Client: The target is Gar1, an archaeal protein of the H/ACA RNA-protein complex: MQFLGNVQEVTVDGKLVVRATFTPKPRDRVWDNRKKLIGYIVRIFGPVDSPYVTVEPTGDTSLLSVAGRQVYIDGVDDHGKTKGRGRGDNPLPGMQQRTSSQGL

My starting antibody Fv, numbered sequentially along each chain, is: VH: EVQLVESGGGLVQPGKSLKLSCEASGFIVRERKLHWVRQAPGRGLESVAYINGILNRIKYADAVKGRFTVSRDNAKNLLFLQMNILKSEDTAMYYCARLGNDSAYWGQGTMVTVSS VL: DIQMTQSPSSLPASLGDRVTINCQASQDTSAPFNWYQQKPGKAPKLLIYYDDELEDGVPSRFSGSGSGRDSSFTISSLESEDIGSYYCQQYHGNMVTFGPGTKLEIK

Predicted starting complex, target first:
């Protein structure tokens, strides 16, 4: 798992804002330090080196307690196969791709 | 254990009002996004309303705007749907739900029938 | 607003058949797809979440996929207990959106 950043705040629409240490991809799963699923990446904006990202939290993520939490992105090797079937488990490439479809 | 229990449904005449209740247990209503979803007999699922816990952000489907109001009682862990100016097309099973991309919790539903 | 379609709307099938139900959203929002089964008189039951993840206790004959605006749901070998209605769903952070449903029946 690669450290993404800390949750800075919860928006009025119930999304999480993270100042990211690298550029993730839309739909990347976001985890806490105990490998609990927190949500998925929605939007990416700002500098390439340190973008802001919005995360759609899971239904099980408490909106009261999530601010300040450290969050992580899983390894690249099983990105399309999150169940760990068949692919190697090599981590993400160095520099991240830009934002793709910036859906909400 | 997460549970949602709806109540307050029944038979009403057009133009009248009903208030539905949803009692939540196993979680705090203020900390979660909650939904009202309805299903007319023989029809599909339709989102009615949404509430964001902390920020009290509420959204309504176009078909119910101005007639329905969501509220909650955080101390009693209750969610409400006040339904005013009821129409025959509001006849449905009404579900209280906690929905996400990785989980779903539904109540049993409460039936609302709007008929003369 | 996001609208969703499902095909087919009604699906008669025989036991042991491989059945596939398709869902399409009106826009690509990067949101993953969920799939629900509903029995008459019951609340919907989550089967598939995040496009292709099985909910705990769901048999492995069920599977899903999602890409862009499209999702598919497959039962590899139909069993009699699989009769019911199936709905795709997306969650966009405020309102949820459901497909119109597919009624699965035994021939």

Consultant: All structures here, and all verdicts on whether binding rises, falls or holds, are computed rather than measured.

Client: The first step is heavy Y105F/light D51A. Heavy Tyr105 grazes target Asp60, and light Asp51 forms a salt bridge with target Arg27. Does this variant bind better or worse?

Consultant: Worse, by prediction, with no reliable pose. Alanine cannot pair with Arg27, a plausible cause, though the tyrosine's hydroxyl disappears too.

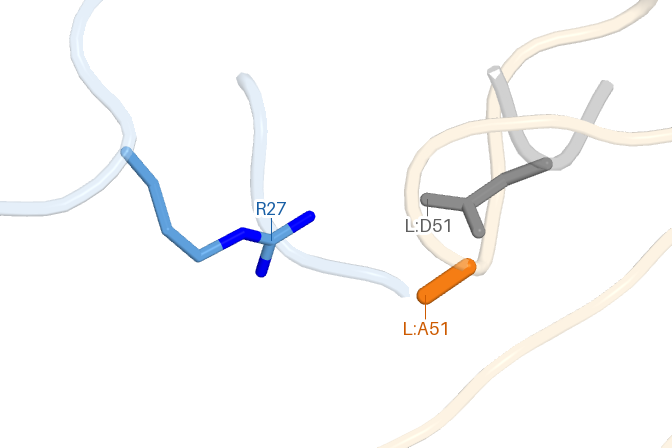
Light D51A near target Arg27, with the old side chain gray, the new one orange and target residues blue. Throughout, dashed lines are the polar contacts of just the one model drawn; the text goes by what most predictions agree on, which may be fewer bonds.

Client: In light S30N/Y91R, Ser30's backbone hydrogen-bonds to target Arg27, while Tyr91 only brushes target Tyr40 and Glu56. Does the pair make the binder less effective?

Consultant: No, it is predicted to be more effective and becomes the working design. The pose shifts, light Asn30 rests against target Pro26, and light Arg91 forms a salt bridge with Glu56. That charge pairing may explain the gain, but neither mutation is tested alone.

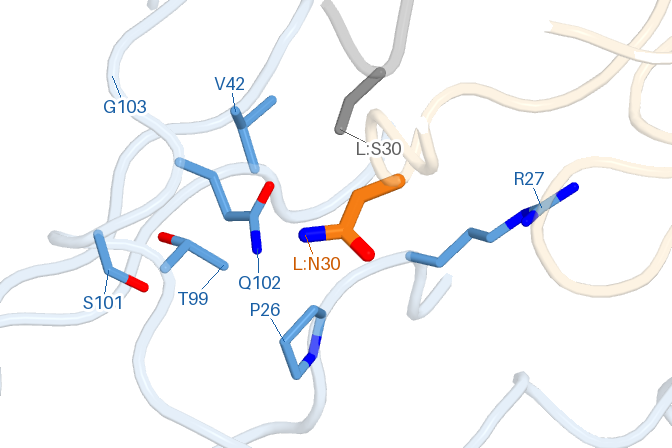
Light S30N near target Pro26 and Arg27.

Client: Light Glu53 makes a salt bridge with target Arg29, and light Asn94 skims target Asp13. How is binding affected by light E53S/N94G?

Consultant: Very negatively in the model, which finds no dependable pose. The lost charge pair or glycine's added flexibility could contribute.

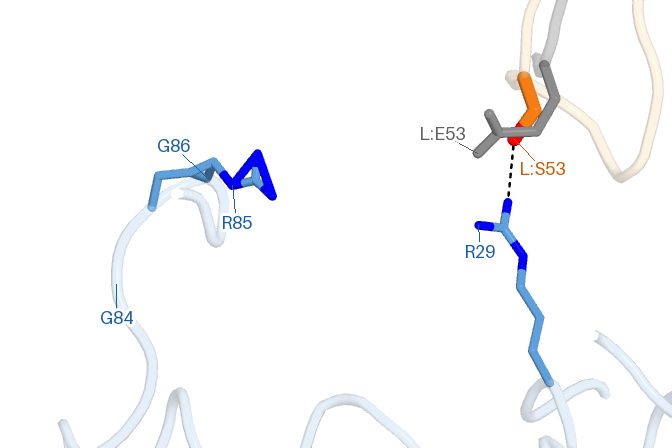
Light E53S near target Arg29.

Client: Heavy Leu55 lies against target Val12, and light Pro32 against target Tyr40. Would you keep heavy L55T/light P32L or drop it?

Consultant: Drop it; predicted binding suffers and the pose is uncertain. Proline may help hold CDR-L1 in shape, but the two effects cannot be separated.

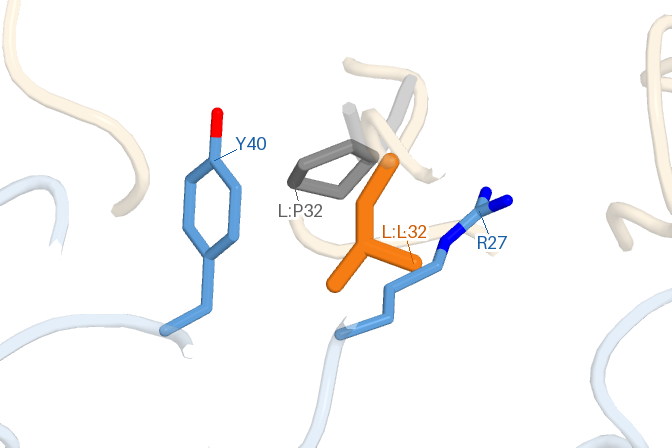
Light P32L near target Arg27 and Tyr40, overlaid on the earlier pose.

Client: I'm deciding whether to order heavy N52I/I54V, in CDR-H2. Asn52 hydrogen-bonds to target Val12's backbone, and Ile54 touches target Leu63 and Leu64. Better or worse than the working design?

Consultant: Better; computed binding improves, so both carry forward. In a shifted pose, heavy Ile52 packs against target Asp13 and Gly14, heavy Val54 keeps both leucines, and heavy Arg57 leaves Val12. Closer packing against that target loop may outweigh the lost hydrogen bond.

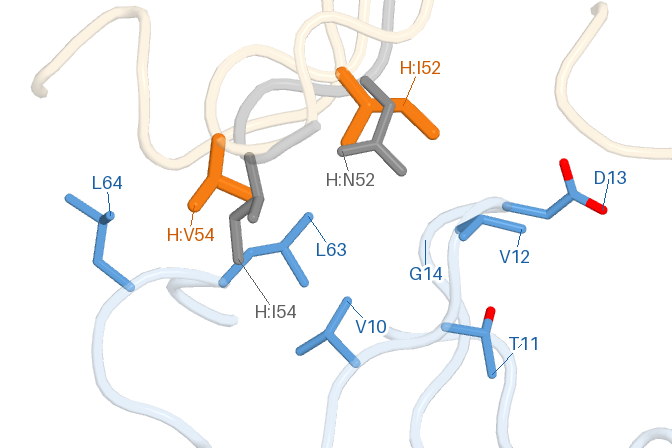
Heavy N52I/I54V near target Val12, Asp13, Gly14, Leu63 and Leu64.

Client: Light Ala31's backbone bonds to target Arg27, and light Pro32 sits on target Tyr40. Does light A31S/P32L weaken the binder?

Consultant: Yes, it is expected to. Light Ser31 adds a hydrogen bond to Tyr40, light Leu32 touches Arg27 and Tyr40, and light Asp28 pairs with Arg27. But the pose moves, and light Asp51 and Glu53 lose their salt bridges to target Arg27 and Arg29. Both P32L variants fare worse, suggesting the proline matters.

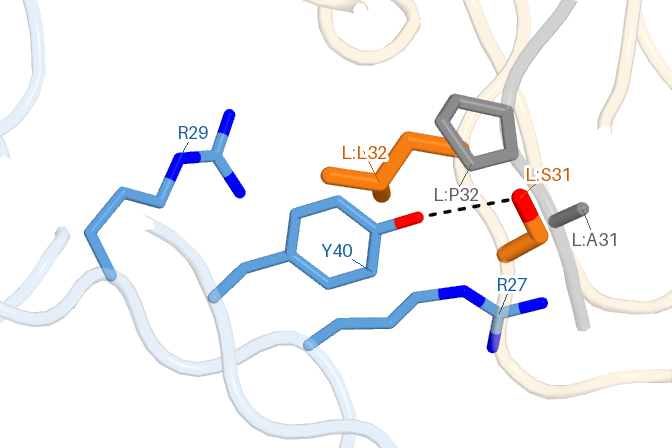
Light A31S/P32L near target Arg27, Arg29 and Tyr40.

Client: Heavy Val54 touches target Leu63 and Leu64. Heavy Asp102 touches target Leu37 and Thr58, close to the like-charged Asp60. Light Arg91 pairs with target Glu56. What does heavy V54L/D102Y with light R91N do?

Consultant: Predicted binding falls sharply, leaving no trustworthy pose. Losing the Glu56 salt bridge and crowding CDR-H3 with a ring are both plausible causes.

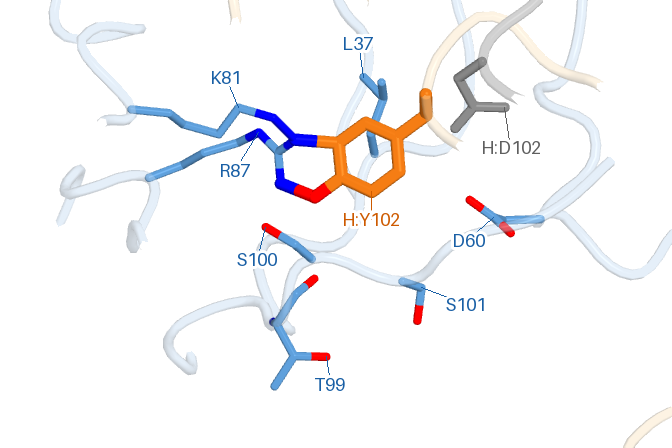
Heavy D102Y near target Leu37 and Asp60.

Client: Light Tyr50 contacts target Arg29, Tyr40 and the Arg27 backbone; light Asn94 bonds to target Asp13's backbone. Keep or drop light Y50R/N94Y?

Consultant: Drop it; modelled binding declines. Light Arg50 sits beside Arg29, where two positive charges probably repel. Light Tyr94 packs against target Val12 and Asp13, but the binder shifts and heavy Arg57 loses its salt bridge to Asp13.

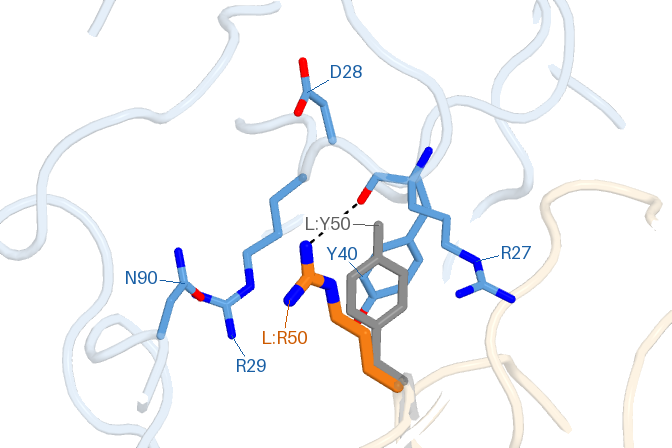
Light Y50R near target Arg27, Arg29 and Tyr40, with the old binder overlaid on the new pose.

Client: Heavy Arg32, in CDR-H1, bonds to the backbone of target Asp60 and Thr61 and leans on Ser62. Light Gly93 hardly reaches target Lys15 and Glu56. Is heavy R32G/light G93M better or worse?

Consultant: Far worse by prediction, with no convincing pose. Glycine leaves no side chain to cover the Asp60 loop, and methionine may fit poorly in CDR-L3.

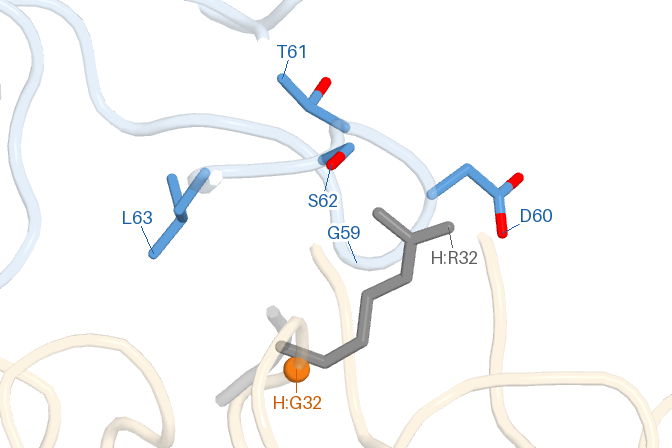
Heavy R32G near target Asp60, Thr61 and Ser62.

Client: Heavy R32Y with light A31S/G93D changes those same two residues, plus light Ala31, whose backbone bonds to target Arg27. Is the binder less effective?

Consultant: No, the prediction is more effective, making this the working design. Heavy Tyr32 lies across target Asp60, Thr61 and Ser62, while light Ser31 grazes Arg27 and light Asp93 has no lasting contact. As the pose shifts, heavy Tyr105 bonds to Asp60 and heavy Leu55 reaches target Val10, though heavy Arg57 loses target Asp13. The ring's packing is a likely, unproven contributor.

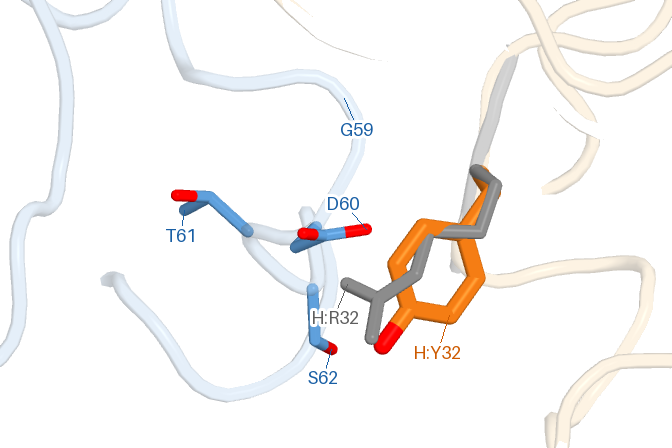
Heavy R32Y near target Asp60, Thr61 and Ser62, with the old binder overlaid on the new pose.

Client: Heavy Tyr32 now covers that loop, light Ser31 grazes target Arg27, and light Asn94 bonds to target Asp13's backbone. How does heavy Y32L with light S31K/N94D affect binding?

Consultant: Very negatively, the model says, and no pose is reliable. Leucine lacks the flat ring, while lysine near Arg27 and aspartate near Asp13 could each bring repulsion.

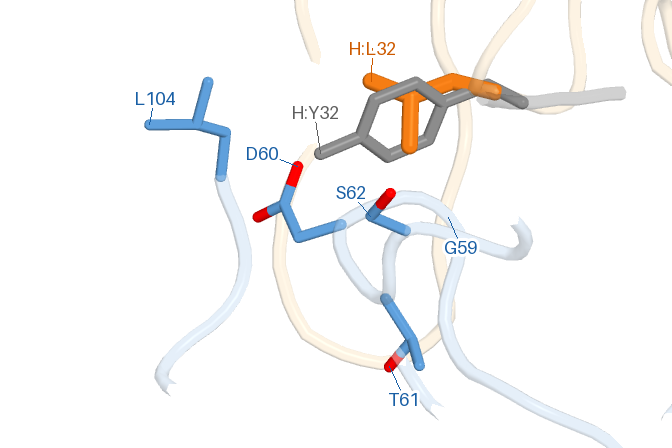
Heavy Y32L near target Asp60, Thr61 and Ser62.

Client: Heavy Val54 touches target Leu63 and Leu64, heavy Leu55 touches target Val10 and Val12, and light Glu53 pairs with target Arg29. Would you keep heavy V54L/L55T with light E53S?

Consultant: Keep it as the working design; predicted binding improves. In an adjusted pose, heavy Leu54 spans Val10 and both leucines, heavy Thr55 hydrogen-bonds to Val12's backbone, and heavy Arg57 regains target Asp13. Light Ser53 gives up the salt bridge, which appears dispensable here. All three mutations appeared earlier in losing variants, so a combination's result need not apply to each member.

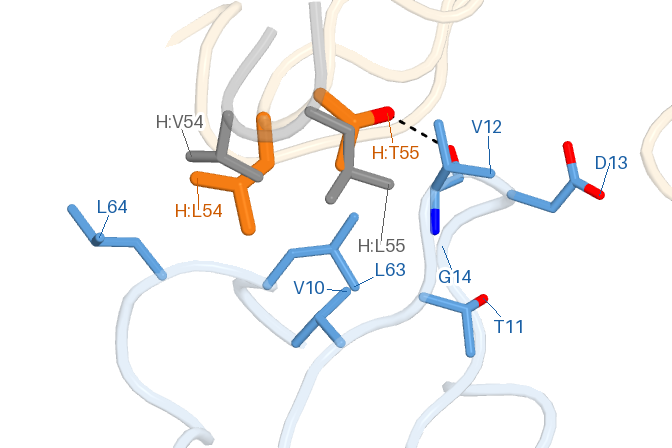
Heavy V54L/L55T near target Val10, Val12, Leu63 and Leu64.

Client: Heavy Thr55 holds target Val12's backbone, and light Tyr50 rests on target Arg27 and Tyr40. Is heavy T55F/light Y50I better or worse?

Consultant: Worse, as computed. Heavy Phe55 covers target Val10, Thr11 and Val12 but cannot make threonine's hydrogen bond, and light Ile50 contacts target Arg29 instead. The shift also brings heavy Lys33 near target Lys15. Any of these could offset the added packing.

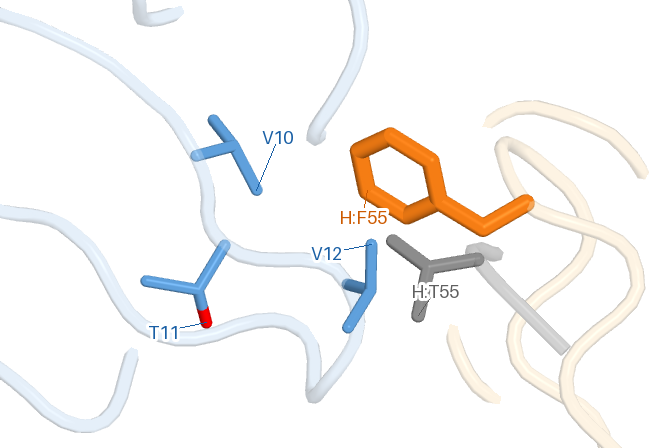
Heavy T55F near target Val10, Thr11 and Val12.

Client: Heavy Asp102 touches target Tyr40 and Thr58 and bonds to Gly59's backbone; light Leu54 has no stable contact. Does heavy D102S/light L54F make the binder less effective?

Consultant: Yes, much less, by prediction. Heavy Ser102 bonds to target Asp60 and light Phe54 meets target Gly86, but the binder moves. Heavy Lys33 and Arg98 lose their bonds to the backbone of target Gly14 and Gly59, and heavy Leu54 leaves target Leu64. The aspartate may help seat the binder.

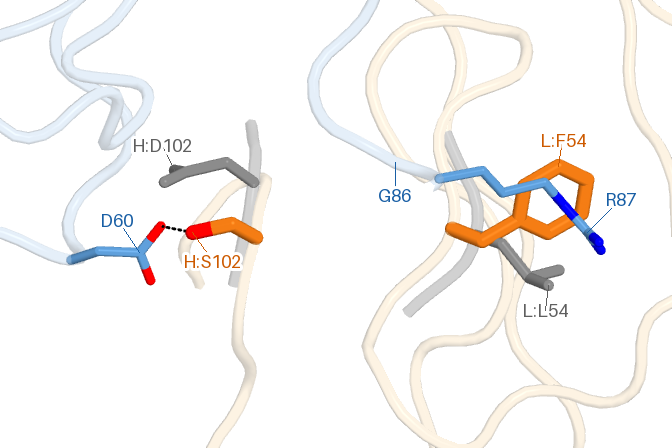
Heavy D102S/light L54F near target Asp60, Gly86 and Arg87, with the old binder overlaid on the new pose.

Client: Heavy Leu54 contacts target Val10, Leu63 and Leu64, and heavy Thr55 bonds to target Val12. How is binding affected by heavy L54Y/T55I?

Consultant: Negatively, in the prediction. Heavy Tyr54 reaches the same residues, and heavy Ile55 packs on target Val10, Val12 and Asp13 without the hydrogen bond. Heavy Lys33, Ile52 and Arg57 lose packing, so the extra bulk may displace its neighbors.

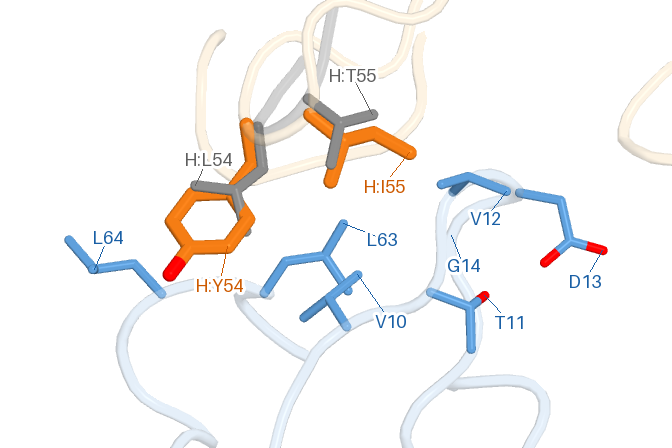
Heavy L54Y/T55I near target Val10, Val12, Asp13, Leu63 and Leu64.

Client: Heavy Tyr32 covers target Asp60 through Ser62, light Ser31's backbone bonds to target Arg27, and light framework Tyr49 brushes target Tyr40. Keep or drop heavy Y32W with light S31G/Y49F?

Consultant: Drop it; expected binding suffers badly. Heavy Trp32 extends to target Gly59, light Gly31 loses the Arg27 bond, and light Phe49 skims target Arg87. The pose shifts, costing heavy Glu31 and Lys33 packing on target Ser62 and Leu63. An oversized ring or a looser CDR-L1 may contribute, though the contacts don't fully explain so large a fall.

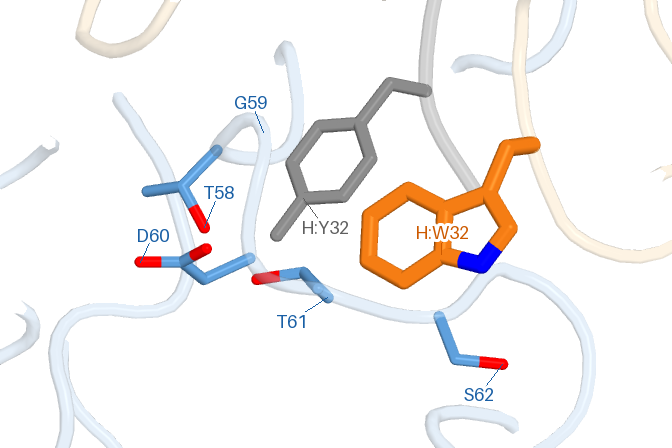
Heavy Y32W near target Gly59, Asp60, Thr61 and Ser62.

Client: Which design is best overall?

Consultant: The one carrying heavy R32Y/N52I/I54L/L55T and light S30N/A31S/E53S/Y91R/G93D. It has a confidently modelled interface and is predicted to bind far better than the start: VH: EVQLVESGGGLVQPGKSLKLSCEASGFIVREYKLHWVRQAPGRGLESVAYIIGLTNRIKYADAVKGRFTVSRDNAKNLLFLQMNILKSEDTAMYYCARLGNDSAYWGQGTMVTVSS VL: DIQMTQSPSSLPASLGDRVTINCQASQDTNSPFNWYQQKPGKAPKLLIYYDDSLEDGVPSRFSGSGSGRDSSFTISSLESEDIGSYYCQQRHDNMVTFGPGTKLEIK

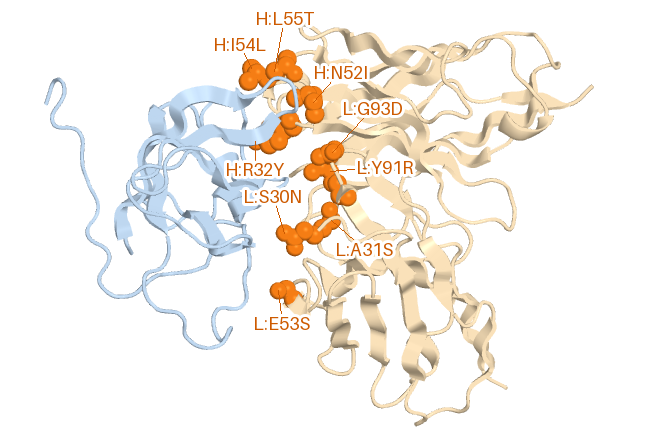
The final complex, with the target pale blue, the binder pale orange and side chains that differ from the start as orange spheres.

Client: What does this target want from a binder?

Consultant: Mutations always come in groups here, so single-position preferences are inferences. The predictions favor complementary charges: heavy Lys33 and light Arg91 at target Glu56, heavy Arg57 at target Asp13, heavy Arg98 at target Asp60, and light Asp51 at target Arg27.

They favor moderate hydrophobic bulk in CDR-H2, with heavy Leu54 on target Val10, Leu63 and Leu64 and heavy Ile52 against target Asp13. Beside them, the small polar heavy Thr55 bonds to target Val12's backbone.

Along the target's Gly59 to Leu64 loop, they favor heavy Tyr32 for packing, and heavy Glu31, Asp102 and Tyr105 for hydrogen bonds. Light Tyr50 suits target Arg27 and Tyr40, and light Asn94 suits target Asp13's backbone.

They disfavor variants that put like charges together, replace light Pro32, swap heavy Tyr32 for leucine or tryptophan, or enlarge heavy Thr55. Added contacts often accompany weaker predicted binding when established ones are lost.